# Nanobody substitutions against an RNA polymerase sigma-70 region 4 domain-containing protein

A glutamate stood out on the helical binding site of this RNA polymerase sigma-70 region 4 domain-containing protein, because it hydrogen-bonded directly to the backbone of the starting nanobody's CDR2 loop.

Target sequence: MTKKEMEELISIKQEINAIEMSLCAPKSTYTFAFYKDYKTGYPIPKIEMGYDDGSICKDQLIKKLIATKKKLQAKIIDAERFIETQTDSELRTILRSYYINGLSQEEIGKLLGYDRSTITKKLKRFWKMKI

Starting nanobody: QVQLQESGGGLVQAGGSLRLSCAKSGRPLSTVAMGWFRQAPGKEREFVAAIAAYLGTTNYADSVKGRFTILRDKGMNTAYLQMNSLEPEDTAVYYCAALLLDEDTPELYEFWGQGTQVTVSS

Folding the sequences together gives this model.
């Protein structure tokens, strides 16, 4: 797996969160809010102007959420396999904590007894040396 | 099948604090979000706060921003509402709500707790 593929895990998690926040917002704002909010990075529903049926908007978001979670699960499987190919157990812990478990590099440093900058350097060295 | 149980309500003086808890139990549906709503006597129920399940992003009503904090546990079975700097206008029945997904059907369900009374005296 490439660095870009591993970082996509983080982006997909952020997309899931955005969809979840959209689903819990007040019902009447979905029809027009999605139409206007696509510039802010929120999901863009394909609902035409004049639709005031929140259930149709919810159905599209639910389907997107399930598809996005399924995509994430498949990518996590690939990432787990890739991590297990690394022989260094400390490196496996760092990769899993950061890309799979979503810990900050500072939190990982606390777990392993390192500064955040040390975790950053270890990740940079790993991706620079990966073949 | 799913139950939401609120706790932590009560009587408090203005300027005081309370922490509400909402525990989800029963059928293990996938949590999308948990939140709090409130209803004062003679008024419509209003949104207070919500927290998304995956990353824990929060949203608040303008009237409570900076005073209330919504939190969740790691397992997404409990949500908390930390209420600071309480005002008499915060007096209401506070309801927990959860947005739960059955990934198999799929269907999205709203579940509501029984409510817990919060009374803020002058």
């Amino acid at each position: 797996m490439t660095k870009k593929e591993m970082e996509e895990l983080i982006s997909i998690k952020q997309e899931i969160n955005a969809i979840e926040m959209s689903l819990c917002a007040p019902k009447s704002t979905y029809t027009f809010a999605f139409y206007k909010d696509y510039k802010t990075g929120y999901p863009i529903p394909k609902i035409e102007m004049g639709y005031d049926d929140g259930s149709i908007c919810k159905d599209q978001l639910i389907k997107k959420l399930i598809a996005t979670k399924k995509k994430l699960q498949a990518k996590i499987i690939d990432a787990e396999r890739f991590i297990e190919t690394q022989t260094d157990s400390e490196l496996r812990t760092i990769l899993r904590s950061y890309y799979i478990n979503g810990l900050s590099q500072e939190e990982i440093g606390k777990l392993l007894g390192y500064d955040r900058s040390t975790i950053t350097k270890k990740l940079k060295r790993f991706w620079k040396m990966k073949i | 099948q799913v139950q939401l149980q609120e706790s932590g309500g009560g009587l408090v003086q203005a300027g005081g604090s309370l922490r509400l808890s909402c525990a989800k139990s029963g059928r293990p549906l996938s949590t999308v979000a948990m939140g709090w709503f409130r209803q004062a006597p003679g008024k419509e129920r209003e949104f207070v706060a919500a927290i998304a399940a995956y990353l824990g992003t929060t949203n608040y009503a303008d009237s409570v921003k900076g005073r209330f904090t919504i939190l969740r546990d790691k397992g997404m079975n409990t949500a908390y509402l930390q209420m600071n700097s309480l005002e008499p206008e915060d007096t209401a029945v506070y309801y927990c709500a959860a947005l739960l997904l059955d990934e198999d059907t799929p269907e999205l369900y709203e579940f509501w707790g029984q409510g817990t009374q919060v009374t803020v005296s002058s």

That residue was target Glu20, and its partners were binder Ala53 and Tyr54. CDR1 lay against target Glu20, Leu23 and Cys24, while CDR3 extended to target Ile62, Ile66 and Lys69. All structures and outcomes here were computed from models of the interface, and none was measured. Every substitution was in the nanobody, numbered sequentially rather than by an antibody scheme, and was compared with the working design, meaning the best one so far.

## Step 1: Thr57Leu

Thr57Leu, in CDR2, was predicted to bind worse. The threonine had hydrogen-bonded to target Asn17 and rested against Met21. Leucine has no hydroxyl to make that bond, which may explain the loss, although the variant could not be placed reliably.

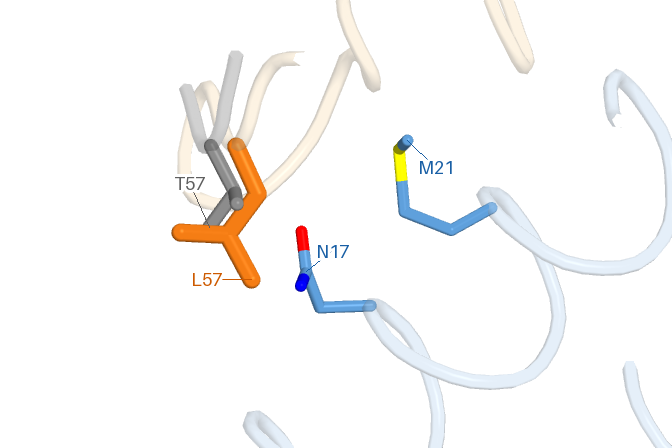
Thr57Leu beside target Asn17 and Met21, with the old side chain gray, the new one orange and target residues blue. Each close-up shows one of several predicted models, with close polar atoms joined by dashes; the discussion ignores those that don't recur across predictions.

## Step 2: Val32Glu

Predicted binding worsened with Val32Glu in CDR1. The valine had touched target Glu20 and Leu23, so the new carboxylate probably faced a like charge and a nonpolar neighbor. The model was too uncertain to confirm this.

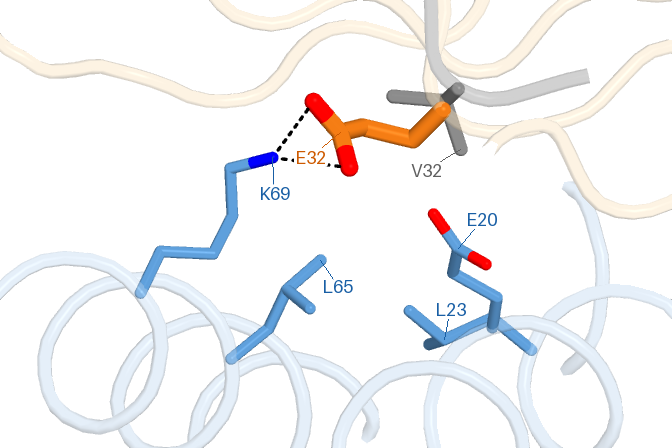
Val32Glu with target Glu20, Leu23, Leu65 and Lys69.

## Step 3: Leu55Asn

With Leu55Asn in CDR2, the nanobody was expected to bind worse. Leucine had lain across target Lys13, Gln14 and Asn17, polar residues whose carbon stems still offer a packing surface. Asparagine plausibly covered them less well, but no dependable structure emerged.

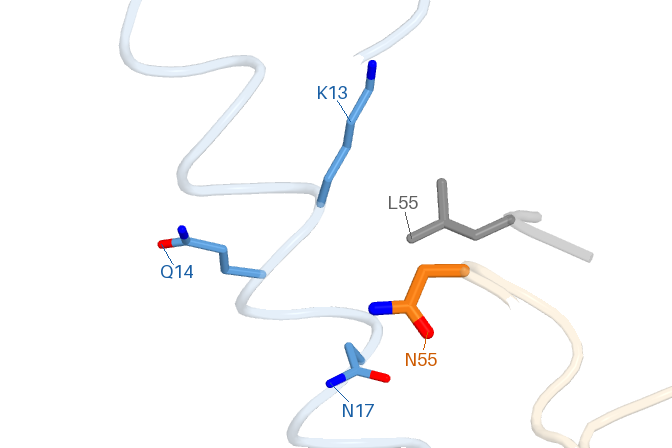
Leu55Asn with target Lys13, Gln14 and Asn17.

## Step 4: Val32Phe

Val32Phe was predicted to bind worse, and its placement was uncertain. Phenylalanine kept the position nonpolar, so its ring may simply have been too large for the space valine occupied beside target Glu20 and Leu23.

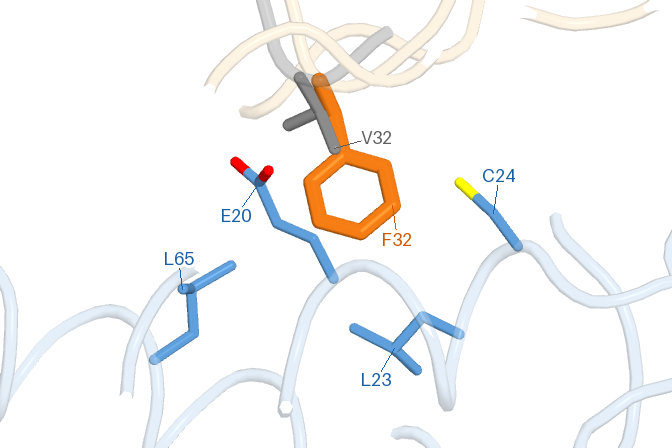
Val32Phe among target Glu20, Leu23, Cys24 and Leu65.

## Step 5: Leu55Ser

The prediction for Leu55Ser was worse binding. A small, polar serine would presumably give up most of leucine's contact with target Lys13, Gln14 and Asn17, though the new arrangement remained unresolved.

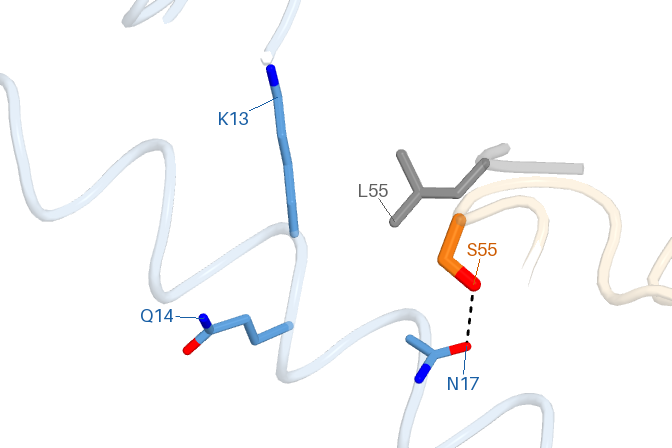
Leu55Ser beside target Lys13, Gln14 and Asn17.

## Step 6: Ser30Ile

Ser30Ile, in CDR1, gave a variant expected to bind worse. The serine had only grazed target Lys69, and the new complex was not modelled with confidence, so the contacts did not explain this result.

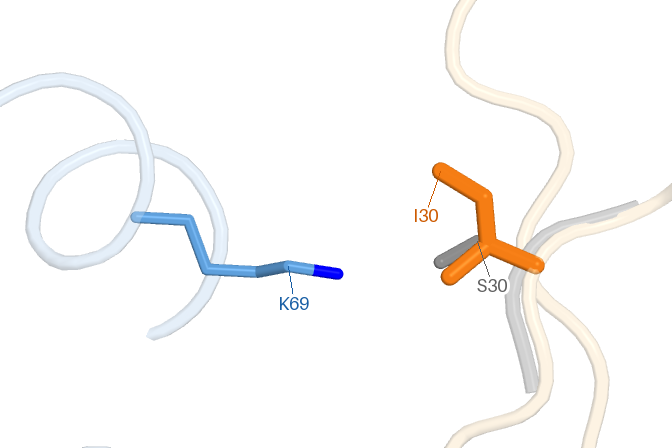
Ser30Ile near target Lys69, with the variant laid onto the earlier design's pose.

## Step 7: Leu55Arg

Modelled binding was worse with Leu55Arg. Where leucine had covered target Lys13, Gln14 and Asn17, arginine brought a positive charge that the lysine may have repelled. No trustworthy pose was available to check this, and the starting nanobody remained the working design.

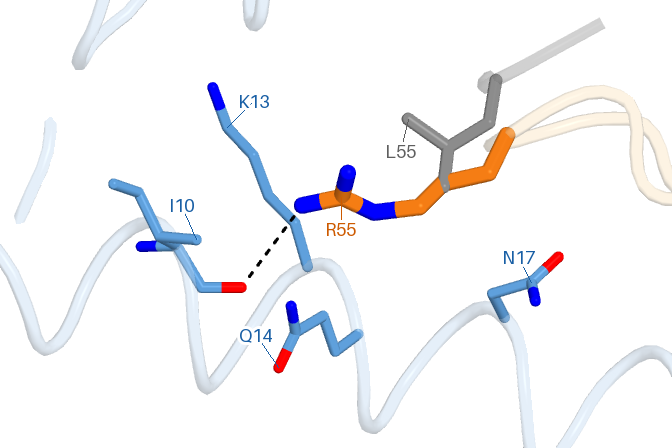
Leu55Arg with target Ile10, Lys13, Gln14 and Asn17.

## Step 8: Leu99Phe

Leu99Phe, in CDR3, was predicted to bind better and entered the working design. Leucine had contacted target Leu23 and Cys24, whereas the ring kept only Cys24 as the nanobody shifted. Binder Phe47 now met target Pro26, binder Leu108 reached target Lys58, and binder Asn59 replaced Thr57 against target Met21. The benefit may therefore have come from reseating the interface more than from the ring's own contacts.

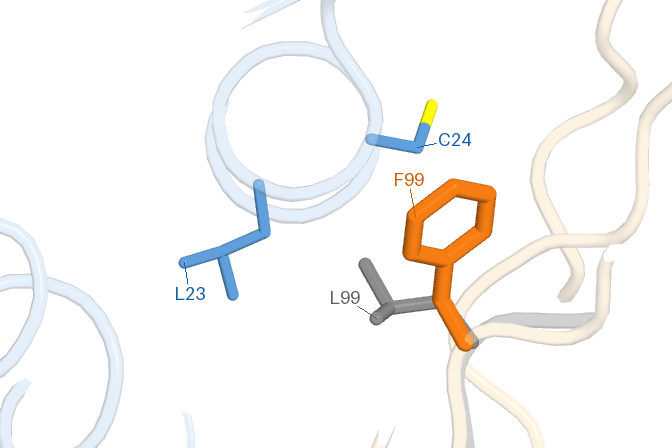
Leu99Phe beside target Leu23 and Cys24.

## Step 9: Tyr54Ile

With Tyr54Ile in CDR2, the nanobody was predicted to bind far better, and the substitution was kept. Tyrosine had leaned on target Lys13, Ile16 and Leu72. Isoleucine gave up Leu72, held the other two and added packing against target Asn17 and Glu20, preserving the backbone hydrogen bond to Glu20.

Elsewhere, binder Thr57 regained target Met21 and binder Leu101 picked up target Leu65. A compact, branched side chain apparently fitted this helix surface more closely than a long aromatic one.

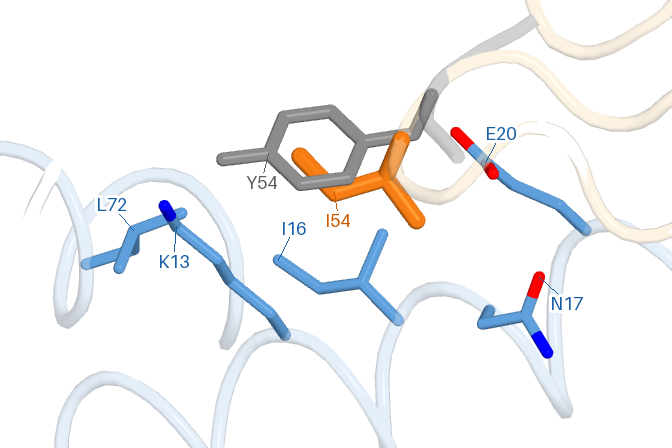
Tyr54Ile among target Lys13, Ile16, Asn17, Glu20 and Leu72.

## Step 10: Phe99Ile

Phe99Ile was expected to bind worse, so phenylalanine stayed. In a shifted pose, isoleucine retained target Cys24 and added Phe32 and Phe34. Binder Leu101 gained target Lys69 and binder Glu110 gained target Ile47, while binder Leu108 lost target Lys58. These changes did not readily explain the outcome, a reminder that extra contacts need not mean a better fit.

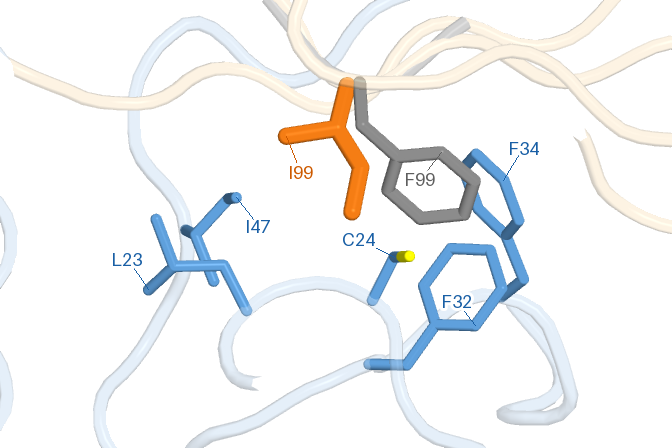
Phe99Ile with target Leu23, Cys24, Phe32, Phe34 and Ile47, with the old binder laid onto the new pose.

## Step 11: Ala33Leu

The CDR1 substitution Ala33Leu led to worse predicted binding and was dropped. Both side chains touched target Cys24, but the nanobody moved, bringing its Val32 onto that cysteine and breaking the backbone hydrogen bond from binder Ala53 to target Glu20. The added bulk probably levered CDR2 out of position.

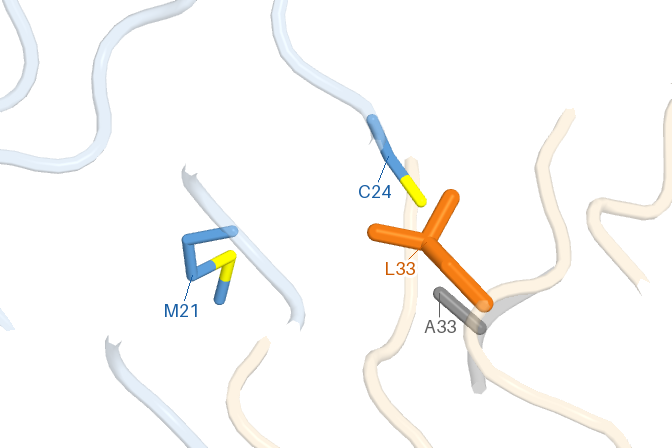
Ala33Leu beside target Met21 and Cys24.

## Step 12: Ala52Leu

The CDR2 substitution Ala52Leu led to better predicted binding and was carried forward. Alanine had reached only target Met21, while leucine spanned Glu20 and Met21. The pose adjusted, separating binder Phe47 from target Pro26 and binder Thr57 from target Met21. Fuller coverage of the helix seemingly outweighed those losses.

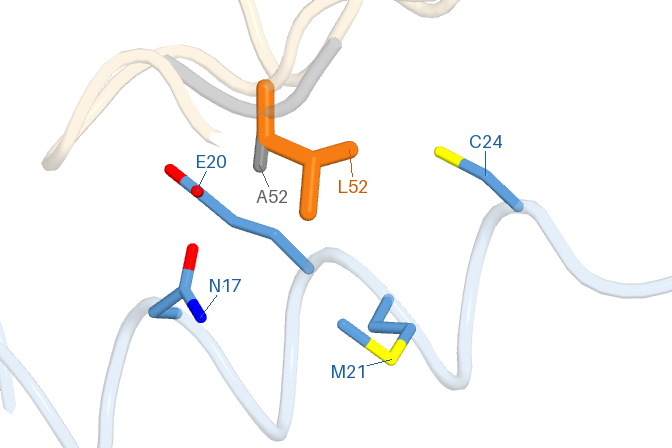
Ala52Leu with target Asn17, Glu20, Met21 and Cys24.

## Step 13: Ile54Trp

Ile54Trp was predicted to bind far worse and was discarded. Isoleucine had nestled among target Lys13, Ile16, Asn17 and Glu20, with its backbone bonded to Glu20. The variant had no reliable placement, but an oversized ring would be consistent with isoleucine's earlier advantage over tyrosine.

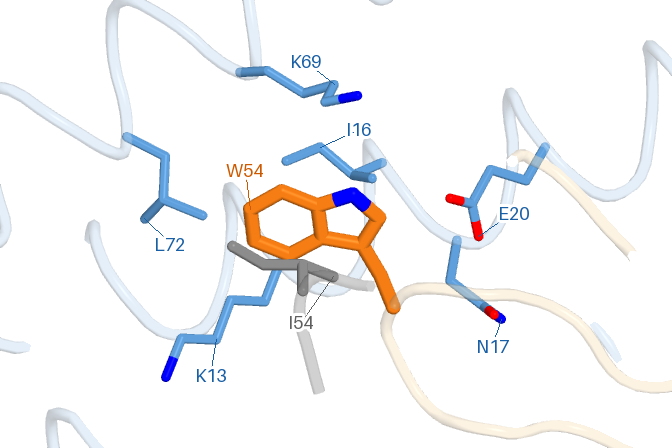
Ile54Trp among target Lys13, Ile16, Asn17, Glu20, Lys69 and Leu72.

## Step 14: Thr105Arg

Thr105Arg, in CDR3, left predicted binding about the same and was not adopted. Neither side chain made a lasting contact with the target. The pose shifted and binder Pro106 left target Ile62 and Ile66, suggesting that this packing was dispensable here.

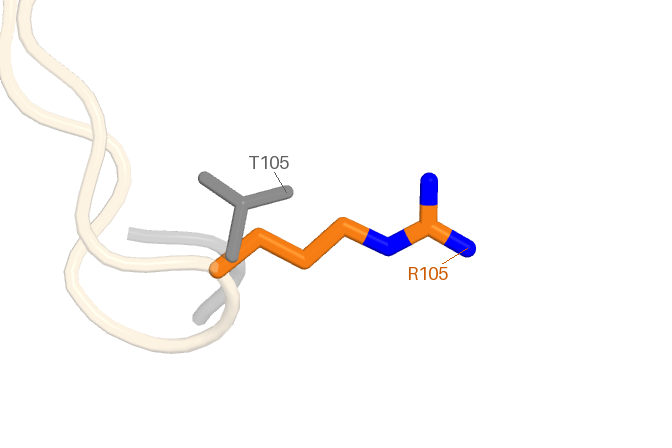
Thr105Arg, with no target residue close enough to be drawn.

## Step 15: Leu55Tyr

With Leu55Tyr, the nanobody was expected to bind far worse, so leucine remained. Tyrosine still touched target Lys13, Gln14 and Asn17, and it added a hydrogen bond to the backbone of target Ile10. The contacts alone did not account for the loss, though the accompanying shift in pose may have been costly.

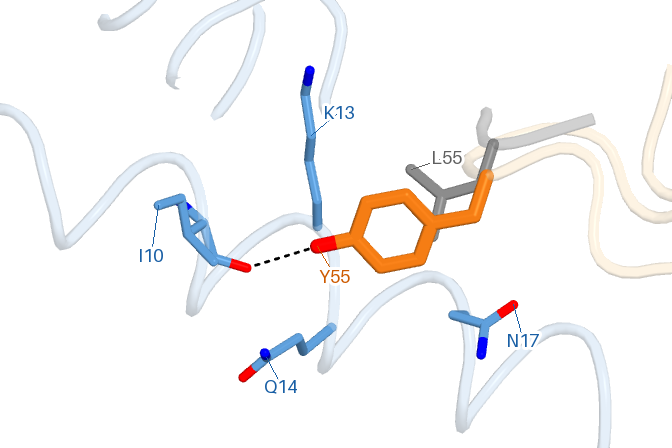
Leu55Tyr with target Ile10, Lys13, Gln14 and Asn17.

## Step 16: Phe99His

Phe99His was predicted to bind about as well as the working design, which stayed unchanged. By then phenylalanine touched both target Leu23 and Cys24, and histidine kept only Cys24. As the pose moved, binder Val32 gained target Cys24 and Leu65, binder Phe47 regained target Pro26, and binder Leu108 lost target Lys58. Given the leucine and isoleucine results, a flat ring may have mattered more here than hydrophobicity.

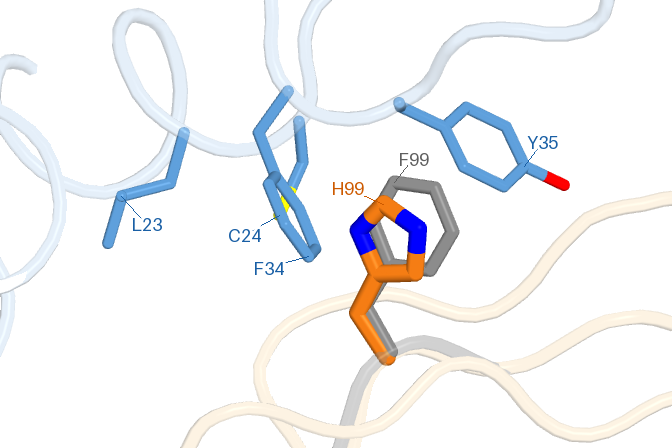
Phe99His with target Leu23, Cys24, Phe34 and Tyr35, with the old binder laid onto the new pose.

## Ala52Leu, Tyr54Ile and Leu99Phe together

The best design overall carried these three substitutions. It was predicted to bind far better than the starting nanobody, and its interface was modelled with confidence.

Final nanobody: QVQLQESGGGLVQAGGSLRLSCAKSGRPLSTVAMGWFRQAPGKEREFVAAILAILGTTNYADSVKGRFTILRDKGMNTAYLQMNSLEPEDTAVYYCAAFLLDEDTPELYEFWGQGTQVTVSS

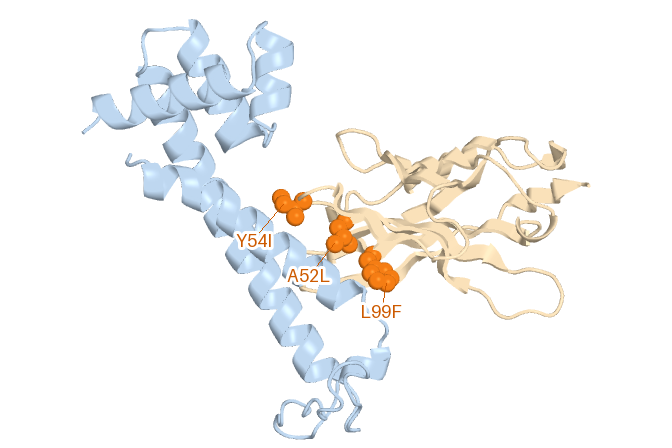
The whole final complex, with the target pale blue, the binder pale orange and the side chains that differ from the start as orange spheres.

## What this target wants from a binder

The predictions favored a CDR2 that laid medium-sized aliphatic side chains along the target helix from Lys13 to Met21. That meant binder Leu52, Ile54 and Leu55, with the backbone at 53 and 54 bonded to target Glu20 and binder Thr57 bonded to target Asn17. In CDR3, they favored a ring at 99 over target Cys24. Binder Leu101 and Leu108 covered the nonpolar patch around target Ile62, Leu65 and Ile66, and binder Glu103 formed a salt bridge with target Lys69, although those three binder positions were never varied.

On the nanobody, the predictions argued against large aromatics at 54, polar, charged or aromatic replacements at 55, and leucine at 57. CDR1 fared best with its small Ser30, Val32 and Ala33, since every larger residue tried there was predicted to bind worse.